Shaping a minibinder against a Rhodocollybia butyracea protein

Our starting design is a 71-residue minibinder with three helices, laid against a largely helical face of its target, the Bacteriophage T5 Orf172 DNA-binding domain-containing protein from Rhodocollybia butyracea. Every structure and binding effect we discuss is a prediction, not a measurement.

The target sequence, which may be one domain of the protein, is: MARCPTHVLHKLILYRILHAISAADGWGVVYILFEGMTQAGDWIVKIGMSTDLIRRLCEHDRVCPNPARVPLDWIPVNFRRRQEVLLHLRTEIFCVDRPRTLCPFCQRRHAELFTLRPNDVQRVLSALKRLS

The starting binder is: RAVRKKIRKKLRAFVKEFAKDNDIDDVPDDRIDDAIDELLDIIEDLYPDADDDEYLTYFEELLKELDKEKR

The two are predicted to dock like this:
Amino acid sequence: MARCPTHVLHKLILYRILHAISAADGWGVVYILFEGMTQAGDWIVKIGMSTDLIRRLCEHDRVCPNPARVPLDWIPVNFRRRQEVLLHLRTEIFCVDRPRTLCPFCQRRHAELFTLRPNDVQRVLSALKRLS
Amino acid sequence: RAVRKKIRKKLRAFVKEFAKDNDIDDVPDDRIDDAIDELLDIIEDLYPDADDDEYLTYFEELLKELDKEKR
């Protein structure tokens, strides 16, 4: 519901593809985590990046002990920040919403969450593979 | 496909103009090619079964939509 119009998202994607890469960006991993389901059966996923996936997963579990969390997939990339932003924008085109509700496991409002219809889970996984 | 080669030429011109309009200087060819591929991917994701004529039509409509809100 509070999502940018699709043509704006397309323009932002083109801008990020063409824009010069930040000197602070570099090699890393972009990953997708399952974080739970809504009552309607939609998936809640987190899309993040890290230079060390195992350390990052341990940090997530330590800060937020969500027992439903499952890594779905990940891919190494040359510019993790740029590629994470691109995947966020591409996912926002078709996601149901970006939830910001208070988490029952850690009492924080998580960023980087996307609600996806079950049929769209493969779309985000395919979009992840296209980053490399 | 000859249609896709002609579409790529139109896309290259569009992407270069888009970069100019957004003050993005000195874009290397590989990033221009990535932007072209993104535009092709958008249409193939929306209309995976389009034939060549439908593909061209949807492509032209996408470019019109992207031009509409150029200030």

On the binder's first helix, F18 rests against target K11, L14, Y15 and L18, with V15, N22 and the loop residue I24 nearby. On the second, R31 hydrogen-bonds to the backbone of target L18 and H19, E38 forms a salt bridge with target R90, and I42 touches target H10. On the third, L66 and E69 reach target K11, and E69 also meets target H7. All changes are made in the binder, each variant building on the best design so far, the incumbent.

1. We begin with F14Y, I32H and I42V together, and predicted affinity falls sharply. Before the changes, F14 has no steady contact, I32 grazes target L18, and I42 lies against target H10. Afterwards there is no reliable placement of the binder at all. Added polarity and a shorter side chain could each disturb hydrophobic packing, but we cannot separate their effects.

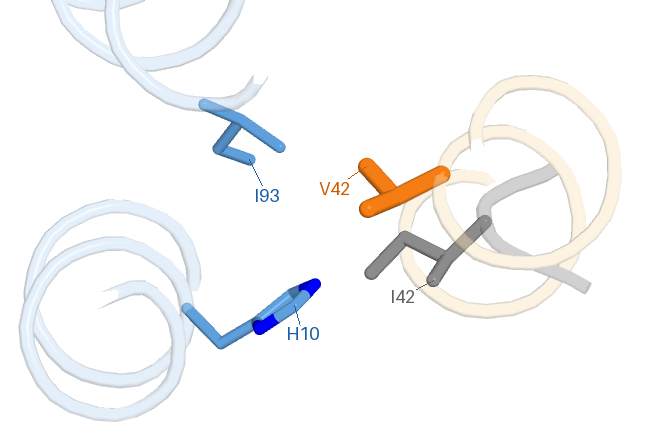
I42V is shown with target H10 and I93, with the old side chain in gray, the new one in orange and target residues in blue. Here and below, any dashes link polar atoms that lie close in one sampled model; a bond that most other predictions lack is treated as absent in the text.

2. The single change E69A is predicted to impair binding severely. The glutamate on helix 3 leans on target H7 and hydrogen-bonds to it, while a backbone hydrogen bond links it to K11. With alanine, the model finds no convincing bound arrangement. A methyl group offers neither reach nor a polar partner, so this end of the interface probably loses an anchor.

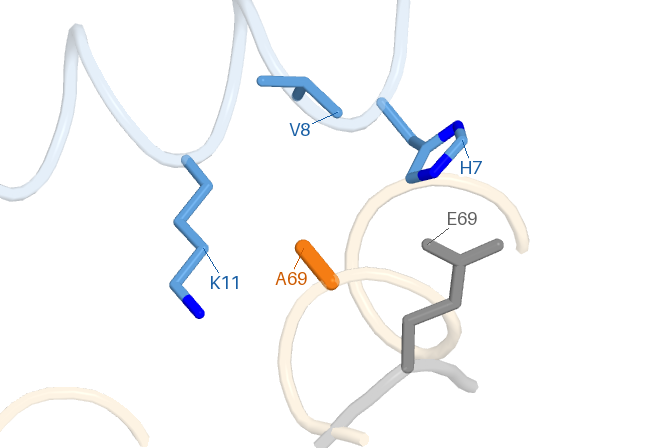
E69A is shown with target H7, V8 and K11.

3. With R31K, I42L and L66N, predicted affinity is far lower. The original residues engage the target's L18 and H19 backbone, H10 and K11, respectively, and the variant has no dependable pose. Lysine offers fewer hydrogen-bonding options than arginine, leucine changes the branching, and asparagine makes a hydrophobic position polar. Any of these might contribute.

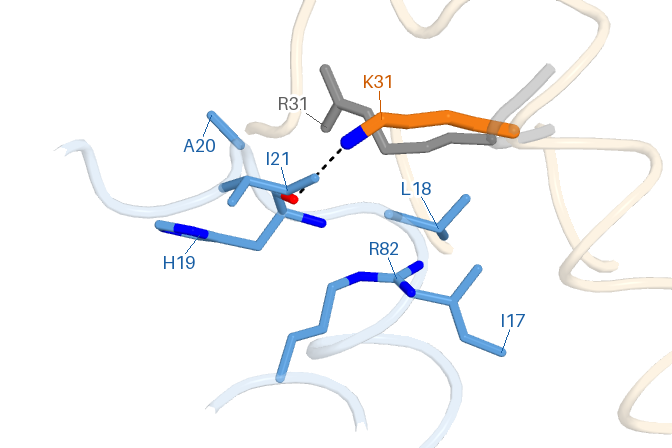
R31K is shown with target residues including I17, L18, H19 and A20.

4. Next comes F18G, and predicted affinity falls steeply. The phenylalanine on helix 1 covers target K11, L14, Y15 and L18, a patch well suited to a broad nonpolar ring. Glycine removes the side chain and tends to loosen helices, and no trustworthy complex emerges.

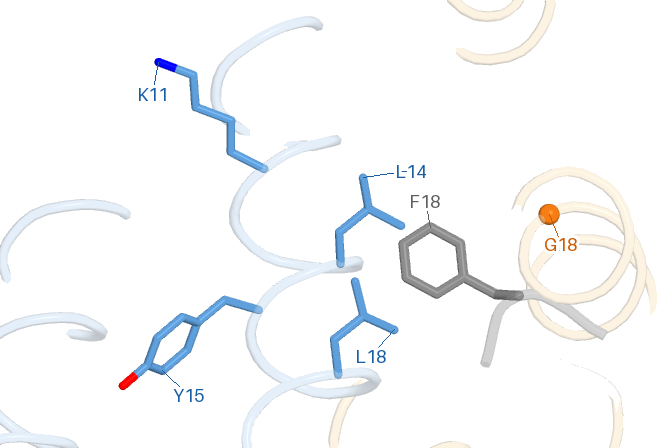
F18G is shown with target K11, L14, Y15 and L18.

5. F18V at the same position also gives much lower predicted affinity. Again the ring's contacts give way to an uncertain pose. Valine is hydrophobic, so that property alone appears insufficient. Taken with glycine, it suggests that the patch needs the size, and perhaps the flat face, of phenylalanine.

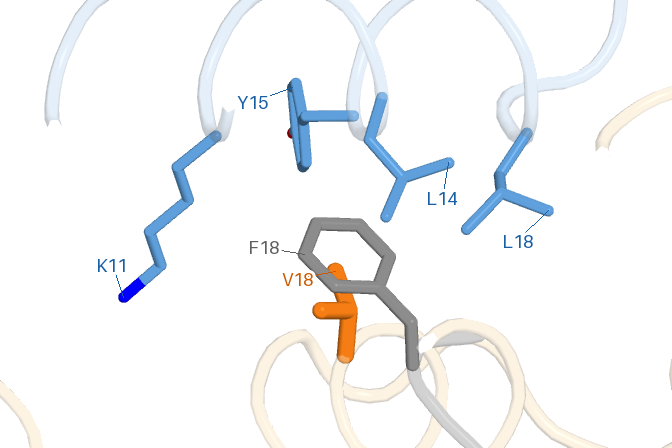
F18V is shown with target K11, L14, Y15 and L18.

6. On helix 2 we have E38F, and predicted affinity rises. The glutamate lies against target I13 and I17 and pairs with R90. Phenylalanine gives up the salt bridge, but keeps both isoleucines and packs against L86 and R90 too. The site seems to be mainly hydrophobic, with an arginine that can also lie against a ring. Elsewhere, some contacts are traded: binder I24 gains target H19, while binder N22 leaves target Y15. This variant becomes the incumbent.

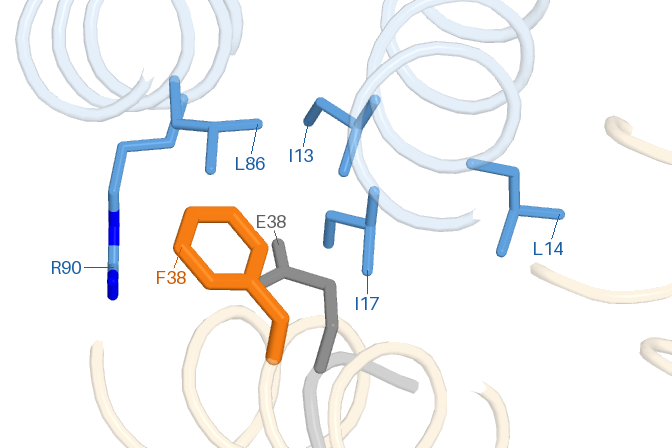
E38F is shown with target I13, L14, I17, L86 and R90.

7. L63F, on helix 3, is predicted to impair binding. Neither side chain has a lasting contact with the target, although contacts shift around binder I24, R31, A35 and F38. The larger ring may disturb the binder's own packing, but the contacts do not settle the cause.

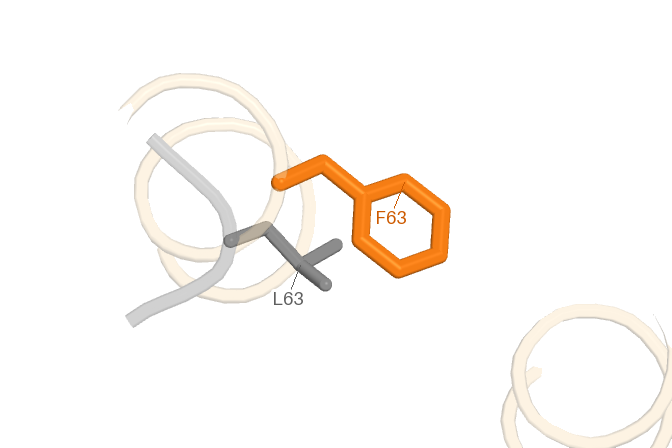
L63F is shown with no target residue close enough to draw.

8. For L66G, predicted affinity is lower. In the incumbent, this helix 3 leucine sits against target H10, K11 and L14, and glycine holds none of them. Binder N22 and D41 pick up target Y15 and R130, apparently without making up the loss. An unfilled space and a more flexible helix are both plausible costs.

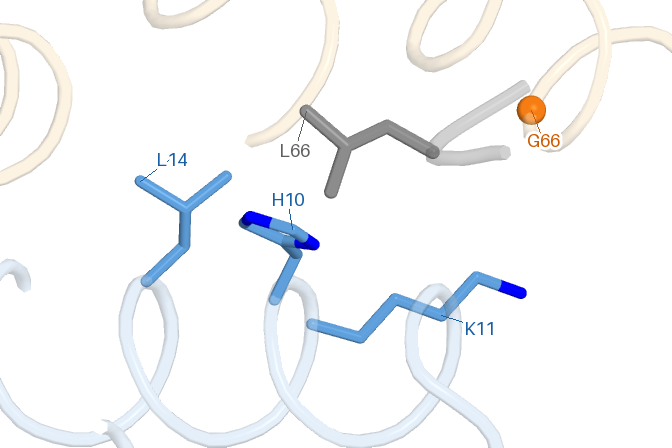
L66G is shown with target H10, K11 and L14.

9. We return to position 69 with E69L, and predicted affinity falls. Leucine touches target H7, V8 and K11, but cannot make the glutamate's hydrogen bond to H7. Binder R31 also loses packing around target I17 to H19. Together with the alanine result, this suggests that a polar partner suits this spot better than nonpolar surface does.

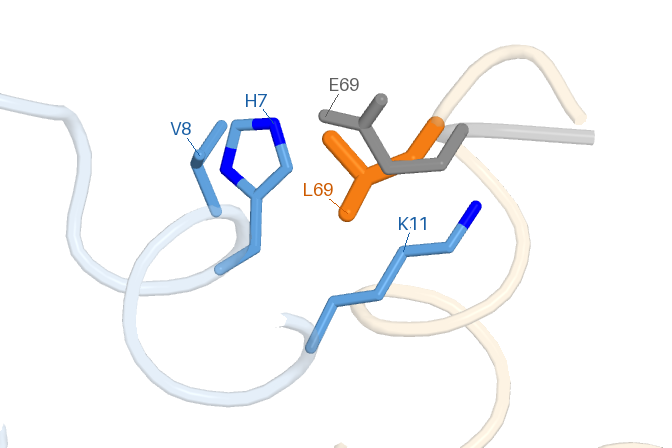
E69L is shown with target H7, V8 and K11.

10. The combination N22D, I32F and L66I is predicted to impair binding greatly. D22 touches target Y15, where the asparagine has no steady contact, and F32 settles onto target L18, which isoleucine only brushes. I66 keeps target H10 but loses K11 and L14. With contacts both gained and lost, this variant alone cannot tell us which change is costly.

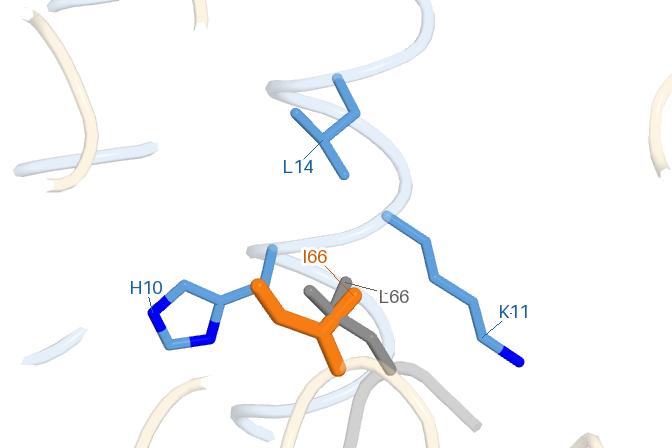
L66I is shown with target H10, K11 and L14.

11. With E69D, predicted affinity is about the same. Aspartate packs less against target H7, but preserves the hydrogen bond and forms a salt bridge with K11. We can infer that the carboxylate matters more than the length of its stalk. The incumbent keeps its glutamate.

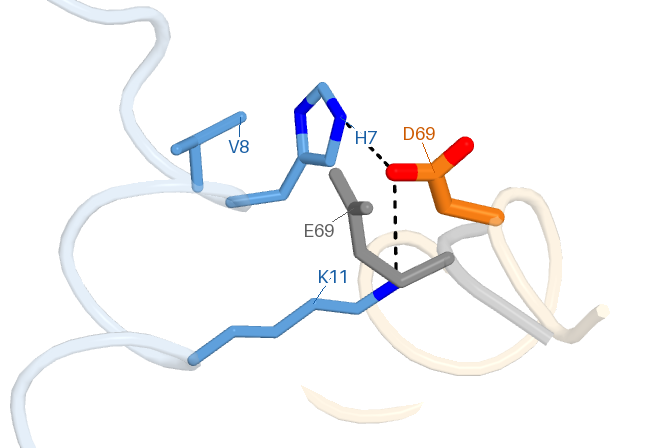
E69D is shown with target H7, V8 and K11.

12. Now take L39P, I42V and E69R, for which predicted affinity is far lower. Proline loses the leucine's contact with target L14 and is likely to distort helix 2. Valine gives up the isoleucine's packing on target R90 and I93 and only skims H10. Arginine touches target H7 and K11, but drops the hydrogen bond and brings positive charge near a lysine. Each is a plausible liability, and none is isolated.

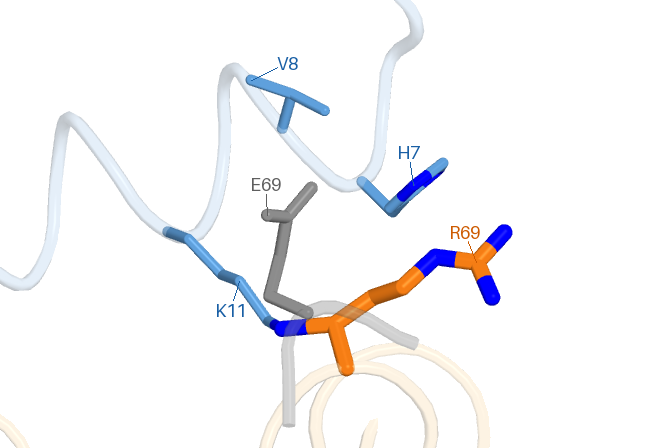
E69R is shown with target H7, V8 and K11.

13. V15I, L46S and E65G together are predicted to improve binding. On helix 1, I15 extends the valine's contact with target L18 to L14. S46 replaces packing on target F94 and R123 with a hydrogen bond to R123, and G65 largely withdraws from target H7. Binder D45 switches its salt bridge from target R90 to R123, binder D41 meets target R130, and binder L39 slips off target L14. Fuller hydrophobic packing and rearranged polar contacts may both help, but the credit belongs to the set. All three changes enter the incumbent.

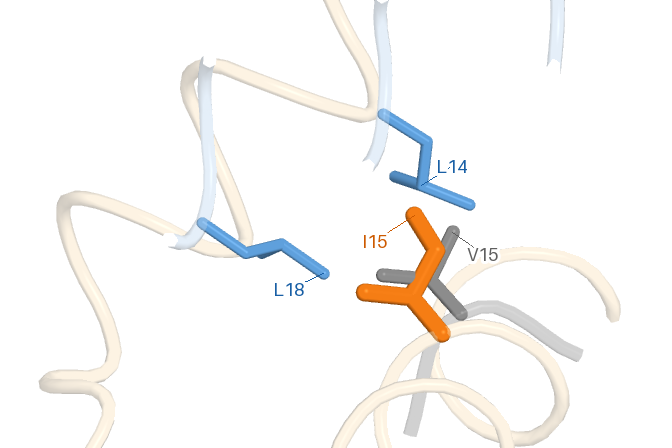
V15I is shown with target L14 and L18.

14. After I36T, on helix 2, predicted affinity is higher. Neither isoleucine nor threonine steadily touches the target. Yet binder N22 now packs against target Y15 and hydrogen-bonds to it, and binder A35 meets target L18. The effect is presumably indirect, perhaps a small adjustment in how the helices sit. We carry T36 forward.

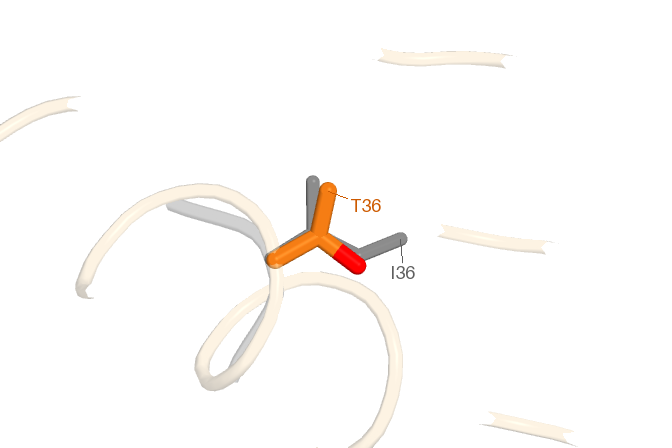
I36T is shown with no target residue near enough to draw.

15. With I42L, predicted affinity falls. Both isomers lie against target R90 and I93, but the neighbouring binder D41 loses its salt bridge to R90. The branching of isoleucine may help keep that arginine placed for pairing.

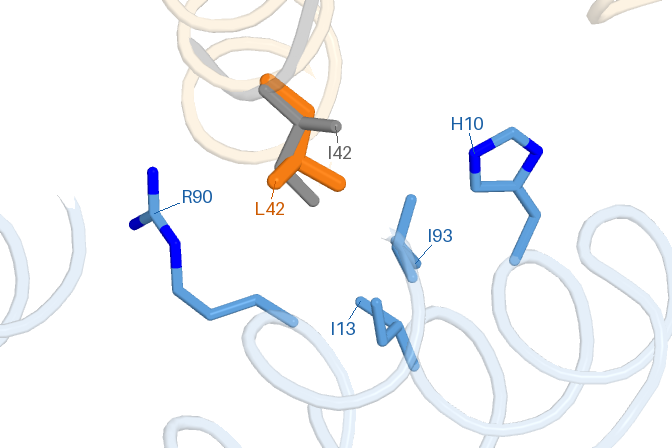
I42L is shown with target H10, I13, R90 and I93.

16. Y47F leaves predicted affinity essentially unchanged. This loop position makes no steady target contact with either ring, so the hydroxyl seems to contribute little. The incumbent retains tyrosine.

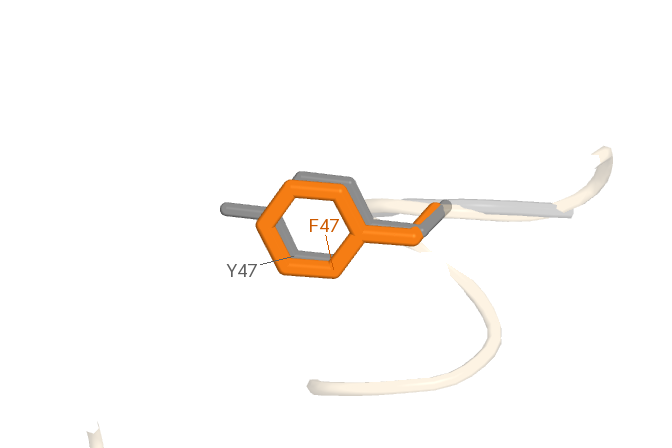
Y47F is shown with no target residue within drawing range.

17. For F38I, predicted affinity falls a long way. Phenylalanine spans target I13, I17, L86 and R90, whereas isoleucine reaches only I17. The contact of binder A35 with target L18 and the salt bridge from binder D41 to target R90 also disappear. As at binder position 18, a smaller hydrophobic residue seems unable to stand in for the ring.

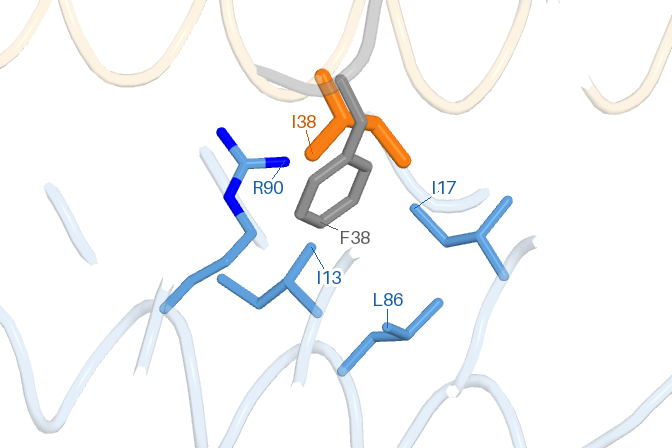
F38I is shown with target I13, I17, L86 and R90.

18. I32F on its own makes little difference to predicted affinity. The ring turns a glancing contact with target L18 into a firmer one, but binder A35 loses its contact with that same leucine. The two effects may cancel, and the incumbent stands.

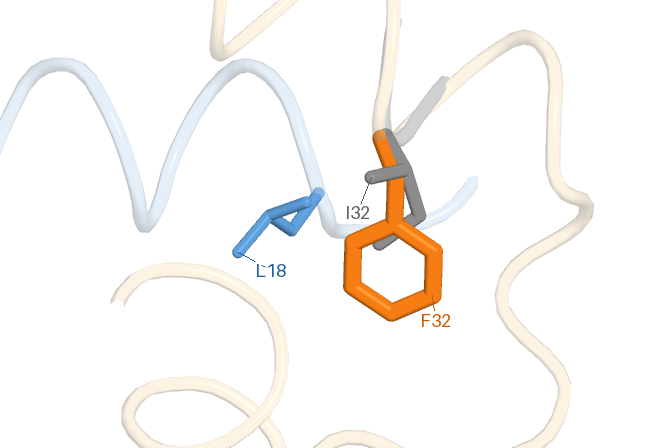
I32F is shown with target L18.

19. With L66I alone, predicted affinity holds roughly steady. Isoleucine keeps target H10 while releasing K11 and L14. Given the glycine result, some hydrophobic bulk seems useful here, with latitude in its shape. Since I32F is also tolerated, suspicion in variant 10 turns to N22D, though the background differs and the changes may interact. The incumbent keeps leucine.

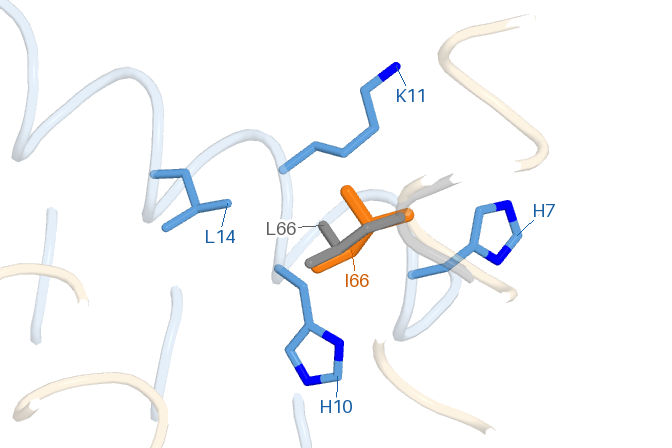
L66I is shown with target H7, H10, K11 and L14.

The best design overall is variant 14, which carries V15I, I36T, E38F, L46S and E65G. Its predicted affinity is far higher than that of the start, and its interface is modelled with confidence.

Its sequence is: RAVRKKIRKKLRAFIKEFAKDNDIDDVPDDRIDDATDFLLDIIEDSYPDADDDEYLTYFEELLKGLDKEKR

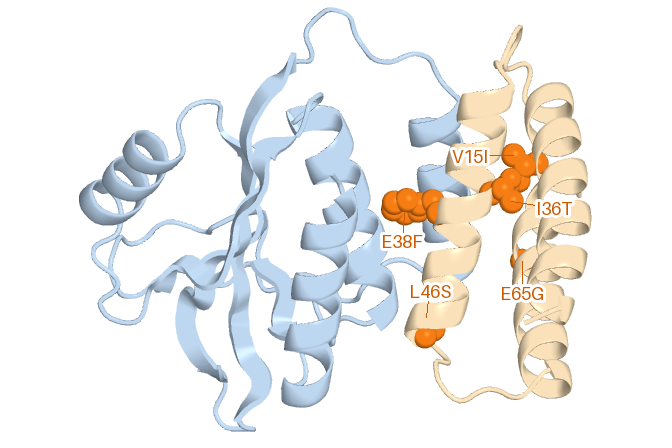
The whole final complex is shown with the target in pale blue, the binder in pale orange and the side chains that differ from the start as orange spheres.

So what does this target want? The predictions favor aromatic rings at binder positions 18 and 38, the first over target K11, L14, Y15 and L18, the second against target I13, I17, L86 and R90. Around them, they favor isoleucine at binder position 42, beside target R90 and I93, and leucine or isoleucine at 66, against target H10. Binder I15, I24 and L39 complete the modelled hydrophobic surface, and threonine at 36 appears to help indirectly.

At the edges, the predictions favor an acidic residue at binder position 69, facing target H7 and K11. The best model also pairs binder D41 with target R90 and R130, and binder D45 with target R123, while binder N22 and R31 hydrogen-bond to target Y15 and the L18 backbone. None of those four binder positions is tested alone. The predictions argue against shrinking either ring, putting a nonpolar residue at 69, glycine at 66, leucine at 42, or phenylalanine at 63.